Engineer: The target is the flagellar protein FliJ from Legionella, possibly just one domain of it. The site is a helical surface, and the binder is an antibody Fv.

Target: MNKTLIALMNKLSWQLNEVSQALQTITNEQANLQKTDAGLQKQLQKACATTTIIYPEQEISRLHFIMHKQQQSEHLKLEMKELEAQQAQLEERKIRLHTELKMLDRYQEKQQEKALANEISRQQNTIDEWVLQRKELA

Starting design: VH: QITLKESGPTLVKPTQTLTLTCTFSGFERSDRYYTDSWIRQPPGKALEWLASIDFLGDTTNNPSLKSRLTVTKDTSKNQVVLTMTNMDPVDTATYYCARSIFRMLKSGTFQIWGQGTLVTVSS VL: DIQMTQSPSSLSTSVGDRVTITCRASQDIDKKLAWYQQKPGKAPKLLIYAAKFLESGVASRFSGSGSGTDFTFTISSLQPEDVATYFCQQSYDTPYTFGQGTKLEIK

Predicted structure:
């Protein structure tokens, strides 16, 4: 068993786990931002649908509230877009790590098959030697 | 809340190798995508970024110091280690570790800092 | 490397005054600029990232603007606790580089 190969495979396995956990964190944050934005849209809908405003001070306050919530929604949409970009980068890295680990696993499998084939051949040579000895005694 | 603390020698002779350790504690953070950095500040001078190591162990060093710097990470001990060879009196500075947390808008900026450790290089 | 130049290098003003600090990059850095506050003997504290966004827990009297090469940091009404050195930092490309700082004092 090659200690260097095992160490590399362990490092790649650890990195794959770390990327997977980072992707889960992104998914959770995306869900949270979607929930927050849905709340903002509901508040905007309510504020925009208000039909009875008698005093100018109340209308000015309503417009400031709407503007503030719109700015918050635009910020959240930007954060969502950036999370999607980060998600795509990590997914690509995950695929590369998984592929690299598969290639090393196949290499290790081939080395084990070669070692088994050599052992079978050695065992057959021992049997053949024993058969020849029996013929000579006979 | 995560906290960072630098540890290591405060006095180093010229030509010696400096080893500083940054230890992370007080976690309970959901962020798993981060970059940790070493940044120094000579007395009365501007901050200088030295090196970074990401959550996968990939490093980036300041080219002006590249051959002198090694950053390693020990996730089992929650530690990041800076090794800086051939120390000179001009390397006298307060050394900080800092963490850049998960968000693309915050990439390359430093949200969480250790308290810093003054390293003096003299005979 | 990207050079960051701050102006002024020091500033003395009164409580309640509006404070403006500028930072110039030697090349276009888009909006990849941060502002930090550092008090004597303390580590820097991030105030603003991406030129204009306030870090969580930072007072609303702090603001930033700009893009490209010219950036501005503003304190709308100076408070006694704002006495510190302020640094800009580009986050566009490694090596990340910092301005030389602006020392802010109260008259």
């Amino acid at each position: 068993m090659n200690k260097t190969l095992i160490a590399l495979m362990n490092k790649l396995s650890w990195q794959l786990n770390e990327v997977s956990q980072a992707l889960q964190t992104i998914t959770n944050e995306q869900a949270n931002l979607q929930k927050t934005d849905a709340g903002l849209q509901k508040q905007l809908q309510k504020a925009c649908a208000t039909t009875t405003i008698i005093y100018p001070e109340q209308e000015i306050s309503r417009l400031h509230f709407i503007m503030h919530k719109q700015q918050q929604s635009e910020h959240l949409k930007l954060e969502m877009k950036e999370l999607e970009a980060q998600q795509a980068q990590l997914e690509e890295r995950k695929i590369r790590l998984h592929t690299e680990l598969k290639m090393l696993d196949r290499y290790q499998e081939k080395q084990q098959e070669k070692a088994l084939a050599n052992e079978i051949s050695r065992q057959q040579n021992t049997i053949d030697e024993w058969v020849l000895q029996r013929k000579e005694l006979a | 809340q995560i906290t960072l603390k630098e540890s290591g020698p405060t006095l180093v002779k010229p030509t010696q190798t400096l080893t500083l350790t940054c230890t992370f504690s007080g976690f309970e953070r959901s962020d798993r995508y981060y970059t940790d950095s070493w940044i120094r500040q000579p007395p009365g001078k501007a901050l200088e970024w030295l090196a970074s190591i990401d959550f996968l162990g990939d490093t980036t060093n300041n080219p002006s110091l590249k051959s002198r710097l090694t950053v390693t990470k020990d996730t089992s001990k929650n530690q990041v280690v800076l090794t800086m060879t051939n120390m000179d009196p001009v390397d006298t500075a307060t050394y900080y570790c800092a963490r850049s947390i998960f968000r693309m808008l915050k990439s390359g900026t430093f949200q969480i800092w250790g308290q810093g450790t003054l390293v003096t290089v003299s005979s | 490397d990207i050079q960051m130049t701050q102006s002024p290098s020091s500033l003395s003003t009164s409580v309640g005054d509006r404070v403006t600090i500028t930072c110039r990059a030697s090349q276009d850095i888009d909006k990849k600029l941060a502002w930090y506050q550092q008090k004597p003997g303390k580590a820097p504290k991030l105030l603003i990232y991406a030129a204009k966004f306030l870090e969580s827990g930072v007072a609303s009297r702090f603001s930033g603007s700009g893009s490209g090469t010219d950036f501005t940091f503003t304190i709308s009404s100076l408070q006694p606790e704002d006495v510190a050195t302020y640094f800009c930092q580009q986050s566009y490309d490694t090596p990340y580089t910092f301005g030389q700082g602006t020392k802010l004092e109260i008259k």

Analyst: Every structure and binding outcome here is a prediction, with no measured affinity behind it. Numbering is sequential along each chain. H: and L: mark the binder's heavy and light chains, and target residues have no prefix.

Engineer: In CDR-L2, L:Phe53 rests against His75 and Leu78. What does L:F53N do?

Analyst: The mutant is predicted to bind worse, and its placement on the target is uncertain. A small polar amide may be a poor neighbour for Leu78.

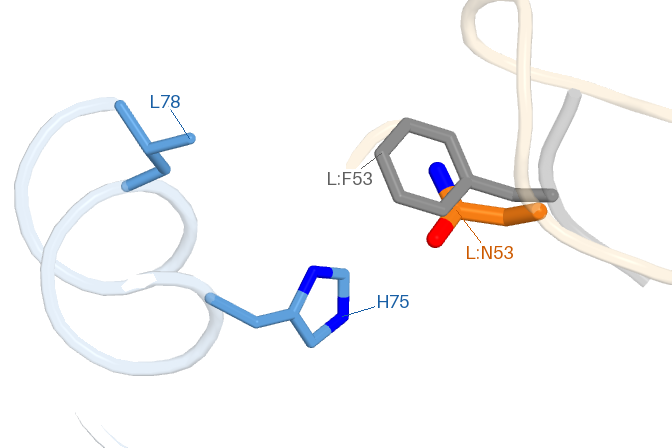
L:F53N beside His75 and Leu78, with the old side chain gray, the new one orange and target residues blue. The close-ups each come from a single predicted structure, whose polar contacts are dashed; a bond that most other predictions lack is treated as absent in the text.

Engineer: H:Phe55 in CDR-H2 touches Glu18, Val19, Ala22 and Leu90. What about H:F55M?

Analyst: That is predicted to diminish binding, and no reliable pose emerges. Methionine is hydrophobic too, but its flexible chain probably covers this patch less well than a flat ring.

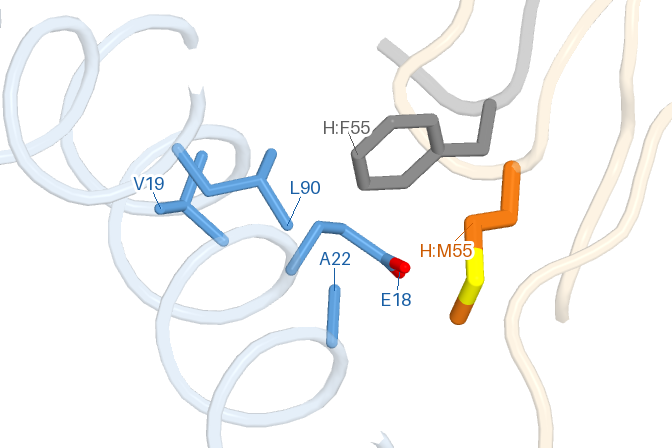
H:F55M with Glu18, Val19, Ala22 and Leu90.

Engineer: In CDR-H3, H:Leu105 lies against Glu82 and makes a backbone hydrogen bond to it. How does H:L105F fare?

Analyst: It is predicted to bind worse. The ring may be too bulky here, though there is no dependable structure to show it.

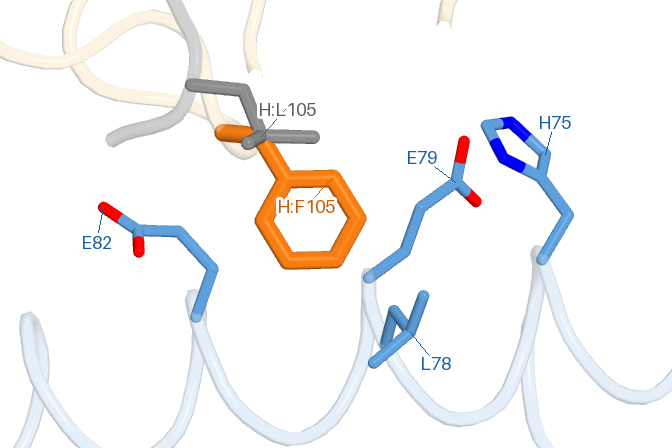
H:L105F among His75, Leu78, Glu79 and Glu82.

Engineer: H:F55H puts a different ring on the patch around Ala22 and Leu90. What happens?

Analyst: Predicted binding diminishes, so the starting sequence remains the working design. The new contacts are uncertain, but histidine may be too polar for this mostly nonpolar spot.

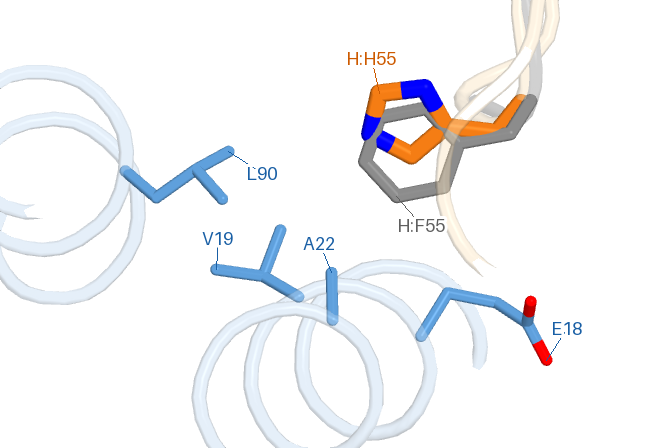
H:F55H laid onto the earlier design's pose, with Glu18, Val19, Ala22 and Leu90.

Engineer: L:Lys31 in CDR-L1 has no consistent contact with the target. And L:K31Y?

Analyst: It is predicted to boost binding, and this mutant becomes the working design. The tyrosine meets Leu78 and hydrogen-bonds to Glu82, so a ring with a hydroxyl seems to suit these adjacent nonpolar and acidic residues. Heavy-chain contacts also shift: H:Tyr33 moves from Leu90 to Ala22, H:Phe102 reaches Leu90, and H:Met104 trades contact with Glu82 for a backbone hydrogen bond to Gln86.

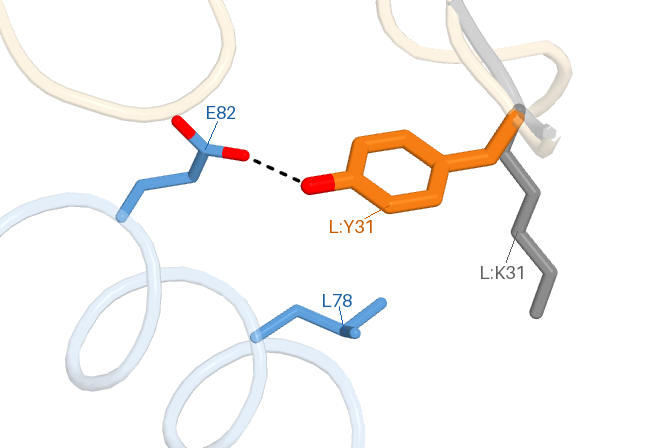
L:K31Y with Leu78 and Glu82, the old binder laid onto the new pose.

Engineer: H:Phe55 now touches Glu18, Ala22 and Leu90. What does H:F55H do in this background?

Analyst: Again the mutant is predicted to bind worse and cannot be placed reliably. The preference for phenylalanine appears to survive the light-chain change.

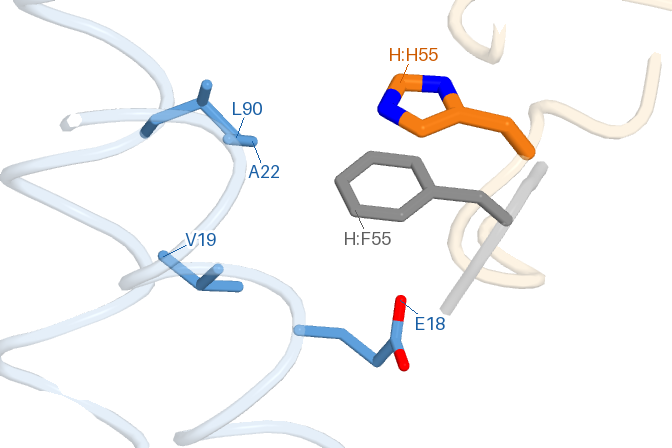
H:F55H near Glu18, Val19, Ala22 and Leu90.

Engineer: H:Phe102 in CDR-H3 contacts Leu90 and makes a backbone hydrogen bond to Gln86. How about H:F102M?

Analyst: Predicted binding is about the same, and the substitution is not kept. The backbone bond persists, while the Leu90 contact passes to H:Tyr33, which may compensate for the missing ring.

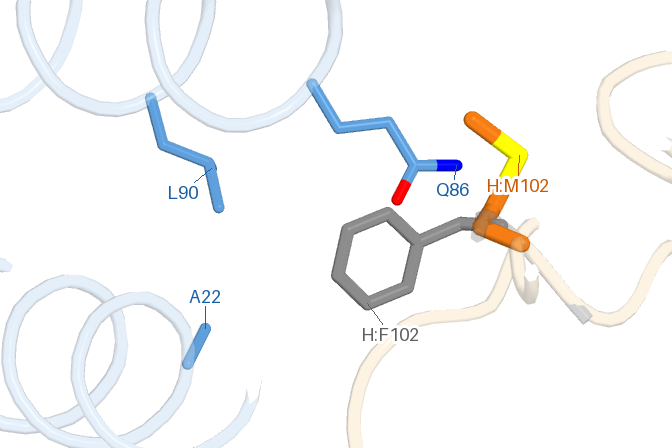
H:F102M with Ala22, Gln86 and Leu90.

Engineer: L:Phe53 still sits on His75 and Leu78. What if L:F53Y adds a hydroxyl?

Analyst: The prediction is essentially unchanged, so phenylalanine stays. Tyrosine holds on to His75 but leaves Leu78, suggesting that this particular contact is dispensable.

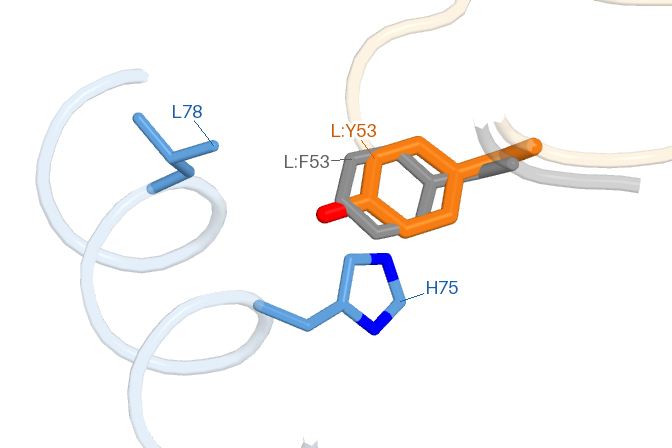
L:F53Y beside His75 and Leu78.

Engineer: And L:F53H, against that same pair?

Analyst: This substitution is predicted to diminish binding. Histidine touches His75 and even hydrogen-bonds to it, but loses Leu78. As with asparagine, partly burying a polar group may cost more than it returns.

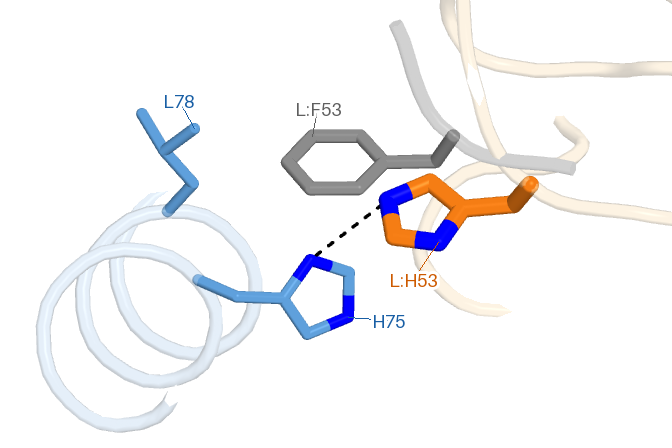
L:F53H beside His75 and Leu78.

Engineer: H:Gly57 in CDR-H2 makes no lasting target contact. What comes of H:G57E?

Analyst: The mutant is predicted to bind better, so H:G57E joins L:K31Y in the working design. Glutamate forms a salt bridge with Lys11 and lies against Trp14. These additions apparently outweigh two losses at Arg93: its salt bridge with H:Asp54 and its contact with H:Leu56.

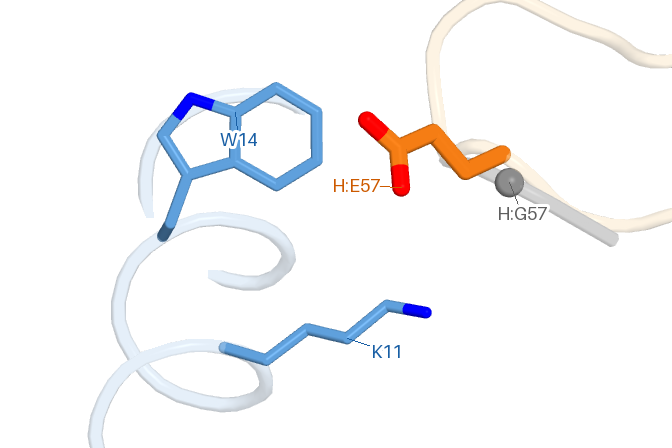
H:G57E with Lys11 and Trp14.

Engineer: Next door, H:Leu56 touches Gln15 and Val19, with a backbone hydrogen bond to Gln15. What does H:L56Y give?

Analyst: Binding is predicted to be worse. Tyrosine reaches Glu18, Val19, Leu90 and Arg93 but gives up Gln15. H:Tyr33 and H:Phe55 also lose Ala22, and H:Glu57 loses Trp14, so the larger ring probably displaces its neighbours.

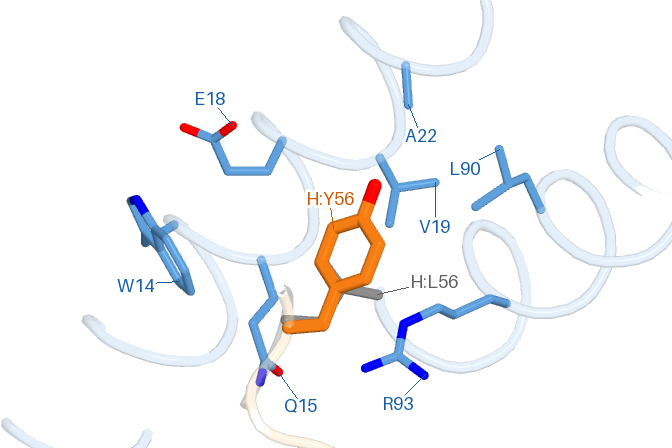
H:L56Y among Trp14, Gln15, Glu18, Val19, Ala22, Leu90 and Arg93.

Engineer: L:F53A removes the ring that meets His75 and Leu78. What is the effect?

Analyst: Predicted binding holds roughly level, and the working design stays as it is. Alanine only grazes His75. H:Leu105 loses its contact with His75, L:Tyr49 its hydrogen bond to it, and L:Lys52 its salt bridge with Glu74. The contacts do not explain why this is tolerated.

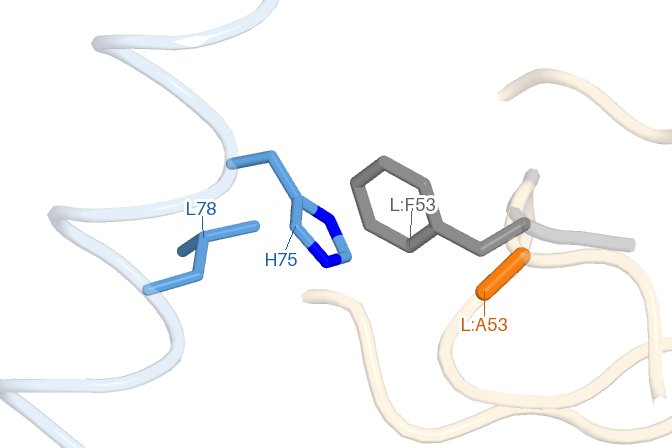
L:F53A beside His75 and Leu78.

Engineer: What about H:L56V, shortening the leucine that rests on Gln15 and Val19?

Analyst: It is predicted to diminish binding. Valine keeps Gln15, including the backbone bond, but exchanges Val19 for Glu18. It likely lacks the reach for leucine's hydrophobic contact.

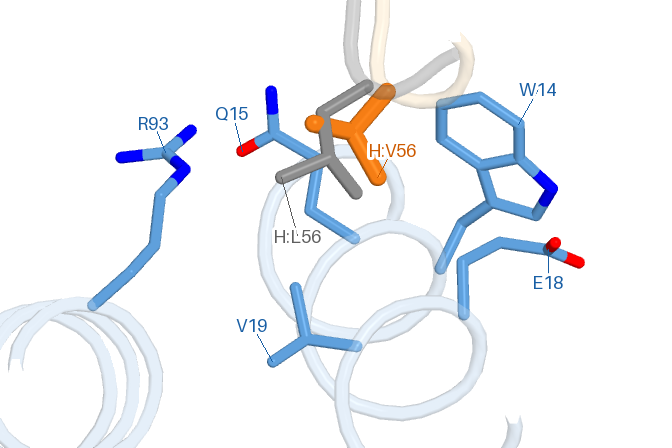
H:L56V with Trp14, Gln15, Glu18, Val19 and Arg93.

Engineer: H:Phe102 still has Leu90 and its backbone bond to Gln86. How does H:F102R compare?

Analyst: It is predicted to boost binding and enters the working design. Arginine retains the backbone bond and loses Leu90, while L:Phe53 gains Gln71. A positive charge may suit this glutamate-rich surface, but the arginine shows no salt bridge, so the cause is unclear.

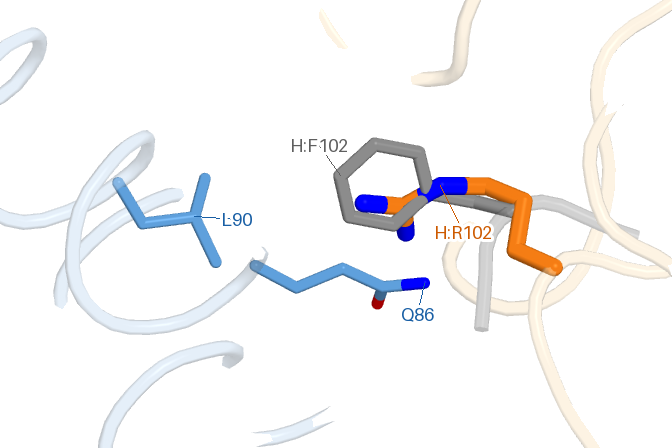
H:F102R with Gln86 and Leu90.

Engineer: Which design comes out best overall?

Analyst: The one carrying L:K31Y, H:G57E and H:F102R. It is predicted to bind far better than the start, with a confidently modelled interface.

Final design: VH: QITLKESGPTLVKPTQTLTLTCTFSGFERSDRYYTDSWIRQPPGKALEWLASIDFLEDTTNNPSLKSRLTVTKDTSKNQVVLTMTNMDPVDTATYYCARSIRRMLKSGTFQIWGQGTLVTVSS VL: DIQMTQSPSSLSTSVGDRVTITCRASQDIDYKLAWYQQKPGKAPKLLIYAAKFLESGVASRFSGSGSGTDFTFTISSLQPEDVATYFCQQSYDTPYTFGQGTKLEIK

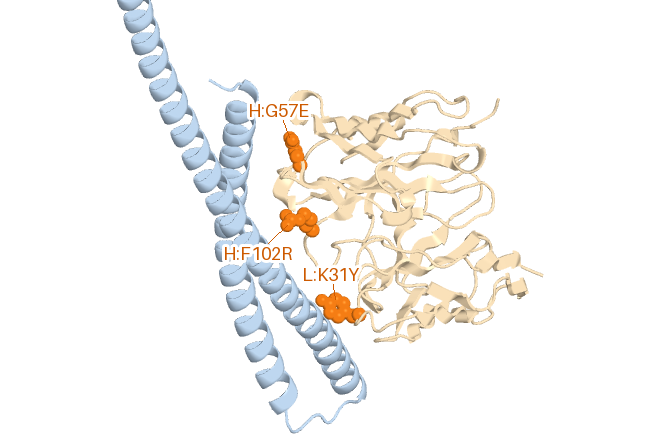
The whole final complex, with the target pale blue, the binder pale orange and side chains that differ from the start as orange spheres.

Engineer: So what does this target want from a binder?

Analyst: The predictions favor well-fitted hydrophobic side chains flanked by polar and charged partners. In CDR-H2, that means H:Phe55 on Glu18 and Ala22, H:Leu56 on Gln15 and Val19, and acidic H:Glu57 beside Lys11. Around Leu78 and Glu82, they favor aliphatic H:Leu105 and the ring and hydroxyl of L:Tyr31. H:Arg102 is preferred to phenylalanine or methionine, although all three make the backbone bond to Gln86.

The modelled interface also pairs H:Arg32 with Glu18, H:Asp58 with Arg93, H:Arg103 with Glu29, L:Asp30 with Lys81 and L:Lys32 with Glu82, though no mutant tests those positions.

The predictions argue against replacing H:Phe55 with methionine or histidine, H:Leu56 with tyrosine or valine, or H:Leu105 with phenylalanine. L:Phe53 can give way to tyrosine or alanine, but the more polar asparagine and histidine are best avoided.